# An antibody Fv against the molybdopterin synthase sulfur carrier subunit

The starting design is an antibody Fv that sits across a helical face of its target, a eukaryotic molybdopterin synthase sulfur carrier subunit, and reaches onto the neighbouring strands. All structures and binding effects here are computed rather than measured.

Target: MRIKVLFFAKSREVAGLSEQVFELADGGNTEDLLHQIISAHPGLENVMKSCVFAVNQEYVRPCDKEPLKEGDEVAIIPPLSGG

Starting Fv: VH: EVKLEESGGGLVQPGGSMKLSCAASGFTIEYNPIDWVRQSPEKGLEWVAEIRDQENGYAIHYAESVKGRFTVSRDDSKSSVYLQMNSLRAEDTGIYYCSGYGLKYWGQGTLVTVSA VL: QVVLTQSPGIMSASPGEKVTITCSASSSVDAIYWFQQKPGTSPKLWIYSTFRLISGVPARFRGSGSGTSYSLTISRMEAEDAATYYCQQRDDNTKTFGGGTKLEIK

Computed backbone of the complex, before any changes:
């Protein structure tokens, strides 16, 4: 299944892209997607420690293992700096 | 179901050449980087090369030990990646794996033996 | 290039025992990845991004560390955990492995 990822702020600067399509194995979830994002962009290792996902505009943590489906859009949401 | 299958291994003399193939099924490699990793009793696991997907400009990286001798390539229409190995040395002997999804899925490996 | 040194090279543990395997890097890295391999099988990615367990990996496994010092810990050894474990770094688009730690069950 194919997932569209949108990069913002620091994640966009590091990735060098505003968006990217990833292919996950069937039955993949948000944790599998995180692994693929970091594998494609090793420079995101530290950035992704504090980011969350917005899956079709709903906030999810990667560790929630939220199921994904063909054509889902996932945004990388940076944390609020300083609170 | 994600599957990777290596082929093309065998016996080759030092200084010889060999081409390995990696066929992927259950996913398309168009959006996936593919890595080659080899294993020997003496060295354990040794990363050899990667070739990245189209959205990462098909960037290619090699381990220092194989630079100038090995060439990786891909054919997305055939869901295949290749490793051309030239000027082979005894130290290149090992089981060669291809791996996808950031080294999550591995084939069964193909044995390459470089011996006189 | 980054060199990874694993310690110990070989160890044994009794069922229920806490196990710690270390991975030292020659220079600072952003993360360490861990692989498990049993005889006659391909390696399996076990822990990614230092502490994140691959789906299906038992919760008794933990990854930790930063900079040049990383570890894999099993809180309570089980017979199925006997395997060889490799650490790996992925900085600078190179992906070097450590030499491996063979973990045996007593």
């Amino acid at each position: 299944m194919r997932i569209k990822v949108l990069f913002f702020a620091k994640s966009r600067e590091v990735a060098g892209l505003s968006e990217q399509v990833f292919e996950l194995a069937d039955g993949g979830n948000t944790e599998d997607l995180l692994h693929q994002i970091i594998s494609a962009h090793p420079g995101l290792e530290n950035v992704m420690k504090s980011c969350v996902f917005a899956v079709n505009q709903e906030y999810v943590r990667p560790c929630d293992k939220e199921p994904l489906k063909e054509g889902d859009e996932v945004a990388i949401i940076p944390p609020l700096s300083g609170g | 179901e994600v599957k990777l299958e290596e082929s093309g291994g065998g016996l080759v003399q030092p200084g010889g050449s060999m081409k390995l193939s990696c066929a992927a099924s259950g996913f398309t490699i168009e959006y996936n980087p593919i890595d080659w990793v080899r294993q020997s009793p003496e060295k354990g696991l040794e990363w050899v090369a990667e070739i990245r997907d189209q959205e990462n400009g098909y960037a290619i990286h090699y381990a220092e030990s194989v630079k100038g001798r090995f060439t990786v390539s891909r054919d997305d229409s055939k869901s295949s990646v290749y490793l051309q190995m030239n000027s082979l040395r005894a130290e290149d002997t090992g089981i060669y794996y291809c791996s996808g999804y950031g080294l999550k899925y591995w084939g069964q490996g193909t044995l390459v033996t470089v011996s006189a | 290039q980054v060199v990874l040194t694993q310690s110990p090279g070989i160890m044994s543990a009794s069922p229920g025992e806490k196990v710690t395997i270390t991975c030292s890097a020659s220079s600072s890295v952003d993360a360490i990845y861990w692989f498990q391999q049993k005889p006659g099988t391909s390696p399996k990615l076990w822990i990614y991004s230092t502490f994140r367990l691959i789906s299906g990996v038992p919760a008794r496994f933990r990854g930790s560390g930063s900079g040049t010092s990383y570890s894999l810990t099993i809180s309570r050894m089980e017979a199925e955990d006997a395997a060889t474990y490799y650490c790996q770094q992925r900085d600078d688009n190179t992906k070097t492995f450590g030499g491996g730690t063979k973990l045996e069950i007593k």

Numbering is sequential along each chain, not by an antibody scheme. The heavy chain covers target Q20 to A25 and meets the helix between D32 and A40. The light chain lies against target E31, L34 and H35 and surrounds E45. Each round modifies the template, the best design so far.

## Round 1: heavy-chain R52->Q

Heavy-chain R52, in CDR-H2, hydrogen-bonds to the backbone of target A40. Its replacement by glutamine is predicted to reduce affinity sharply. No reliable pose emerges. Arginine's reach and charge probably suit the exposed carbonyl at the helix end better than a shorter, neutral amide.

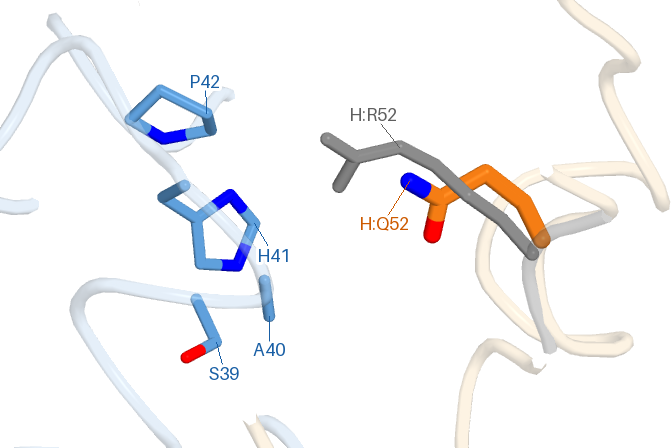
Heavy-chain R52->Q, laid onto the earlier pose near target S39 to P42, with the old side chain gray, the new one orange and target residues blue. These views use one predicted model apiece and draw its polar contacts as dashes; the description keeps to bonds found in a majority of the models.

## Round 2: heavy-chain E55->Q

Heavy-chain E55 rests against target Q20 and V21 and hydrogen-bonds to the V21 backbone. With glutamine, predicted affinity exceeds the template's, and this variant becomes the template. The residue's contacts are unchanged, so the benefit may come from removing a negative charge near target E19 and E23.

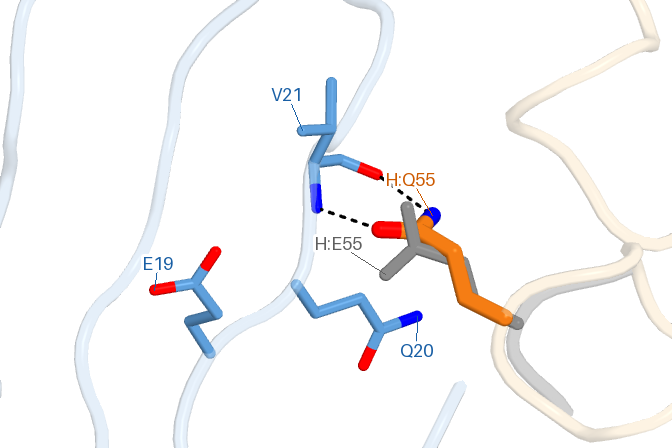
Heavy-chain E55->Q beside target E19, Q20 and V21.

## Round 3: heavy-chain Y101->T + light-chain Y33->K

Heavy-chain Y101, in CDR-H3, lies against target E23, L24, A25 and Q36, with hydrogen bonds to the backbone. Light-chain Y33 touches and hydrogen-bonds to target E45. The computed outcome is strongly negative for binding, and the Fv cannot be placed with confidence. Losing two rings probably strips away too much contact, though their shares cannot be separated.

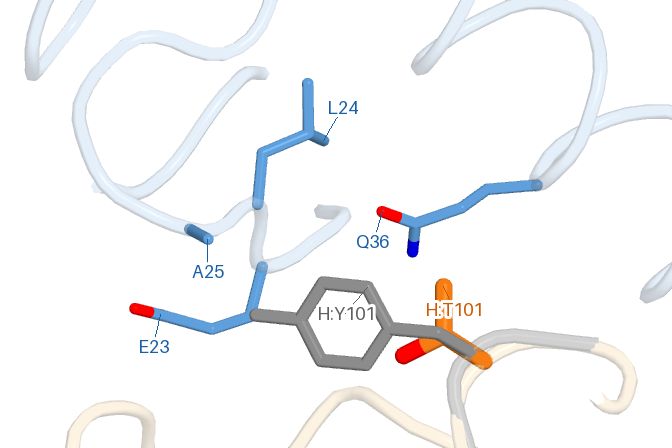
Heavy-chain Y101->T with target E23, L24, A25 and Q36.

## Round 4: heavy-chain T28->V

Heavy-chain T28 hydrogen-bonds to target E23 in the starting model but only grazes it in the template. The valine variant is predicted to be about as good a binder, and the template stays. Valine settles against E23, and the hydroxyl appears dispensable.

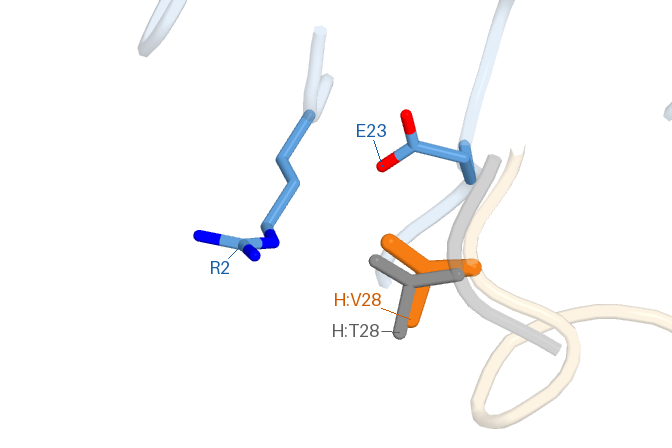
Heavy-chain T28->V near target R2 and E23.

## Round 5: light-chain A31->G

Light-chain A31 leans on target E45. With glycine there, the Fv's hold is expected to loosen. Glycine hardly reaches E45, and light-chain D30 also loses its packing there. The methyl group probably supplies a snug contact and steadies CDR-L1.

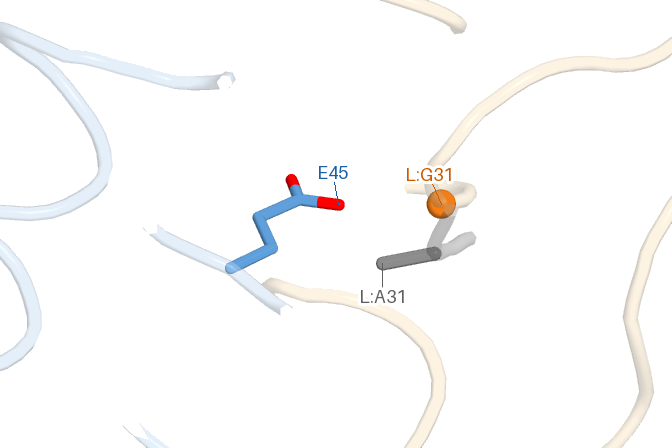
Light-chain A31->G beside target E45.

## Round 6: light-chain Y33->A + Y48->F

Light-chain Y33 binds target E45, while Y48, in the framework, rests on target E31 and H35 and hydrogen-bonds to the E31 backbone. The pair is predicted to enhance affinity and is carried forward. A33 makes no lasting contact, but F48 covers target E31, L34 and H35, and light-chain R52 gains a salt bridge to E31. This round alone cannot apportion the credit.

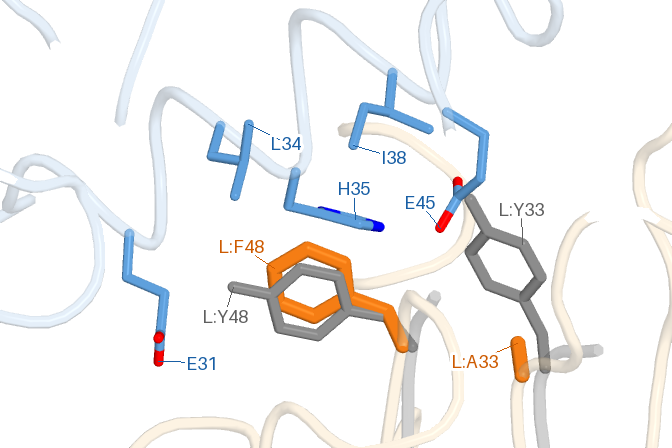
Light-chain Y33->A + Y48->F with target E31, L34, H35, I38 and E45.

## Round 7: light-chain A33->Y

Light-chain A33 has no steady partner on the target. With tyrosine restored, predicted affinity surpasses the template's, and the replacement is kept. Y33 again touches and hydrogen-bonds to target E45.

This design differs from the round 2 template only by light-chain Y48->F, so that replacement evidently drove the previous gain. A ring without a hydroxyl may sit more comfortably beside target L34.

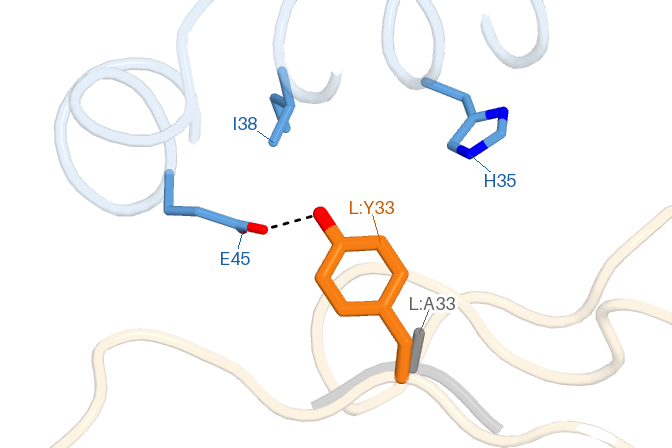
Light-chain A33->Y with target H35, I38 and E45.

## Round 8: light-chain Y33->F + S49->R

Light-chain Y33 and S49 each hydrogen-bond to target E45. Replacing both is computed to be very unfavorable for binding, and no dependable pose results. Arginine might seem a natural partner for glutamate, but it may be too bulky here, and both hydroxyls are gone. Neither replacement can be blamed alone.

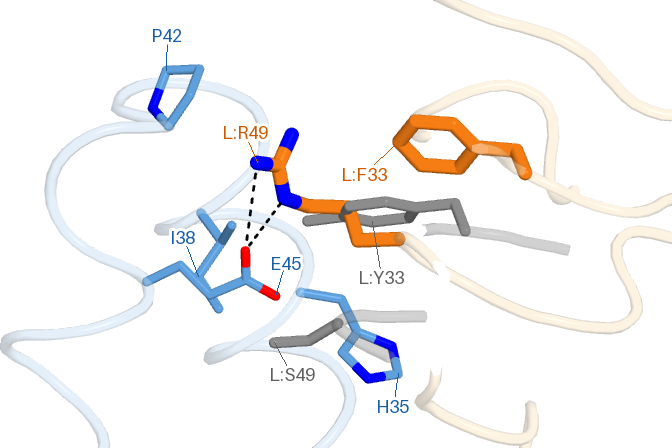
Light-chain Y33->F + S49->R near target H35, I38, P42 and E45.

## Round 9: light-chain S49->N

Here light-chain S49, with its bond to target E45, is replaced on its own. The asparagine variant is predicted to be a worse binder. Yet N49 hydrogen-bonds to both the side chain and backbone of E45 and touches target I38. The contacts do not explain the loss, though the larger amide may fit with some strain.

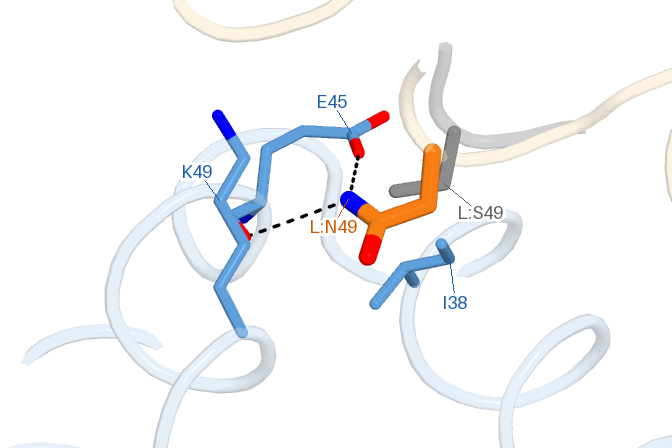
Light-chain S49->N among target I38, E45 and K49.

## Round 10: heavy-chain G102->W

Heavy-chain G102 hydrogen-bonds through its backbone to target H35. With tryptophan, the modelled grip slackens. The bond survives and the ring meets target Q36, S39 and A40, but heavy-chain Y101 loses its packing on Q36, and heavy-chain Q55 its packing on Q20. The bulk seems to displace existing contacts.

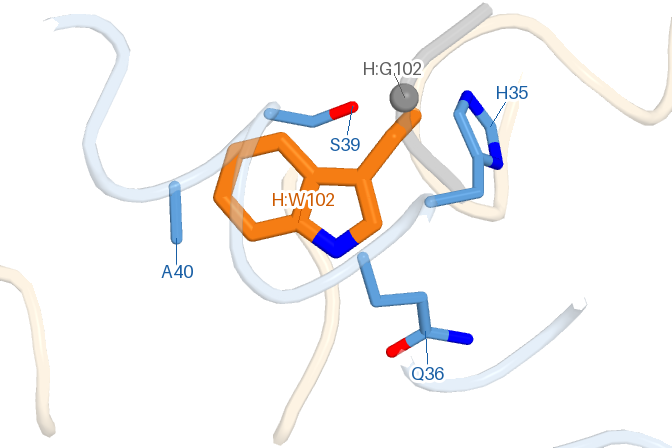
Heavy-chain G102->W against target H35, Q36, S39 and A40.

## Round 11: light-chain S49->A

Alanine removes the hydroxyl through which light-chain S49 binds target E45. It is predicted to lower affinity greatly. A49 only brushes target I38, and E45 now lies close to the like charges of light-chain D30 and D91. Taken with asparagine's result, this suggests the position needs a donor that is also small.

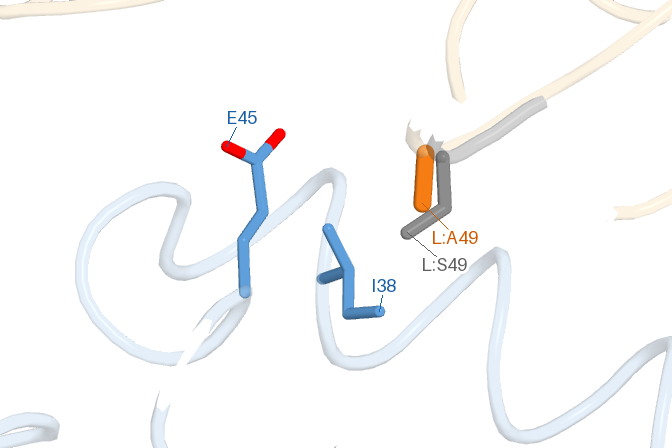
Light-chain S49->A near target I38 and E45.

## Round 12: heavy-chain F27->S

Heavy-chain F27 makes only glancing contact with target E23. With serine, predicted affinity roughly equals the template's, and the replacement is not kept. S27 has no stable target contact, so the ring apparently adds little to the interface.

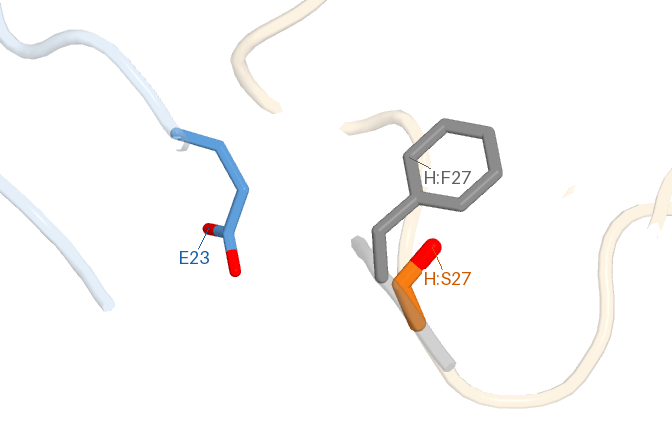
Heavy-chain F27->S near target E23.

## Round 13: heavy-chain N32->Y + Q55->F

Heavy-chain N32 skims target E23 and Q36, while Q55 lies on target Q20 and V21 and bonds to the V21 backbone. The computed outcome is negative for binding. Y32 packs against E23 and Q36 and bonds to the E23 backbone, but F55 cannot keep the V21 hydrogen bond. Heavy-chain K104 also loses its salt bridge to target D32. These losses may outweigh the gains, though neither replacement is isolated.

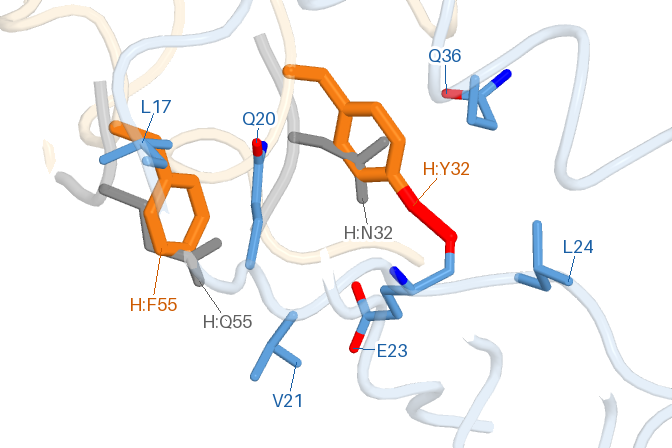
Heavy-chain N32->Y + Q55->F with target L17, Q20, V21, E23, L24 and Q36.

## Round 14: heavy-chain Y101->F + light-chain L53->I

Heavy-chain Y101 covers target E23 to A25 and Q36, hydrogen-bonding to A25 and Q36. Light-chain L53 scarcely reaches target E31. The variant is predicted to bind about as well as the template, which stays. F101 drops those bonds but still lies on E23, L24 and Q36, while I53 grazes target E31 and K65. The ring probably matters more than its hydroxyl.

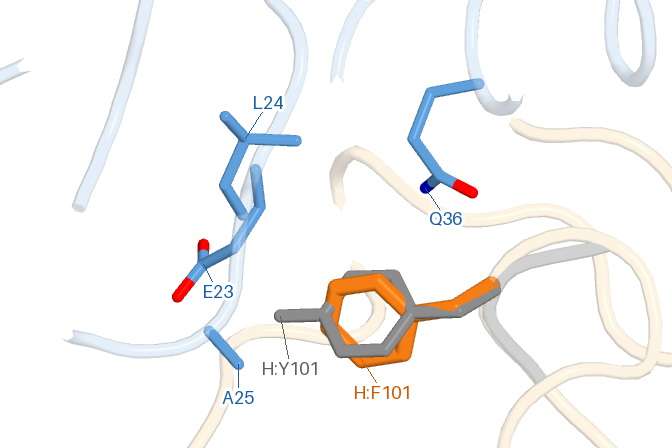
Heavy-chain Y101->F with target E23, L24, A25 and Q36.

## Round 15: heavy-chain G102->D

Heavy-chain G102 meets target H35 through its backbone alone. With aspartate, the hold is expected to weaken greatly. D102 adds hydrogen bonds to target H35 and S39, but heavy-chain R52 shifts its bond from A40 to S39, and light-chain Y33 loses its packing on E45. As with tryptophan, a side chain seems to disturb the fit, and burying a charge may add to the cost.

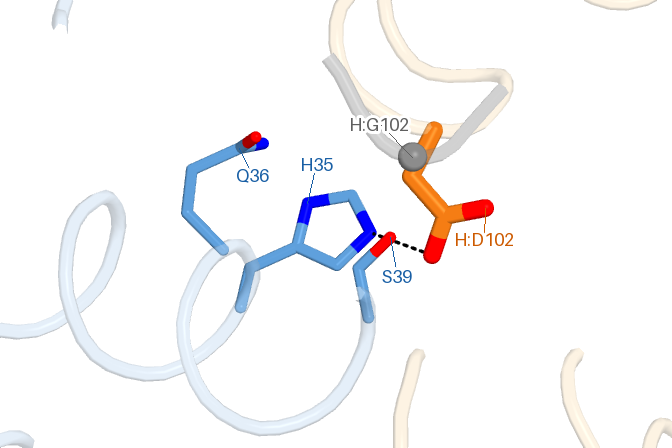
Heavy-chain G102->D against target H35, Q36 and S39.

## Round 16: heavy-chain Y31->A

Heavy-chain Y31 spreads over target R2, V21 and E23. Alanine is predicted to reduce affinity. It just reaches E23, and heavy-chain Q55 loses both its packing and its hydrogen bond at V21. The ring probably covers the strands while helping to position Q55.

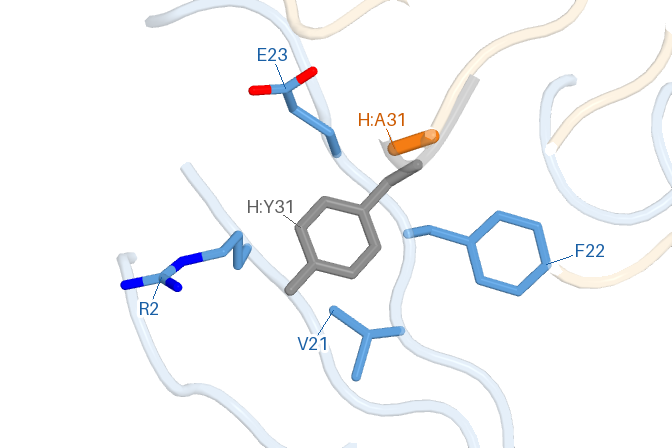
Heavy-chain Y31->A with target R2, V21, F22 and E23.

## Heavy-chain E55->Q + light-chain Y48->F

The best design overall comes from round 7 and carries these two replacements. It is predicted to bind far better than the start, with a confidently modelled interface.

Final Fv: VH: EVKLEESGGGLVQPGGSMKLSCAASGFTIEYNPIDWVRQSPEKGLEWVAEIRDQQNGYAIHYAESVKGRFTVSRDDSKSSVYLQMNSLRAEDTGIYYCSGYGLKYWGQGTLVTVSA VL: QVVLTQSPGIMSASPGEKVTITCSASSSVDAIYWFQQKPGTSPKLWIFSTFRLISGVPARFRGSGSGTSYSLTISRMEAEDAATYYCQQRDDNTKTFGGGTKLEIK

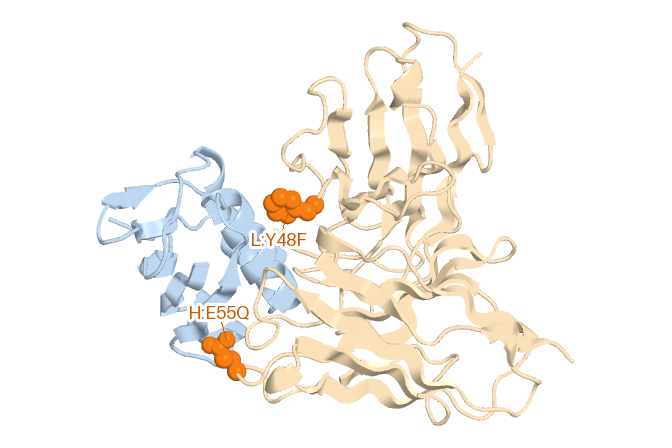
The final complex, with the target pale blue, the Fv pale orange and the side chains that differ from the start as orange spheres.

## What the target wants

Along the target's strands and adjoining loop, the predictions favor aromatic rings at heavy-chain 31 and 101, and neutral glutamine at heavy-chain 55 to bond with the V21 backbone. Along the helix, they favor heavy-chain R52 reaching target A40, glycine at heavy-chain 102 against target H35, and phenylalanine at light-chain 48 beside target L34. Target E45 is best served by the hydroxyls of light-chain Y33 and S49, with light-chain A31 close by. Heavy-chain 27 and 28 appear tolerant.

The predictions argue against bulk or negative charge at heavy-chain 102, an acid at heavy-chain 55, and either enlarging light-chain S49 or removing its hydroxyl. Extra contacts bring no predicted benefit here when they unsettle existing ones.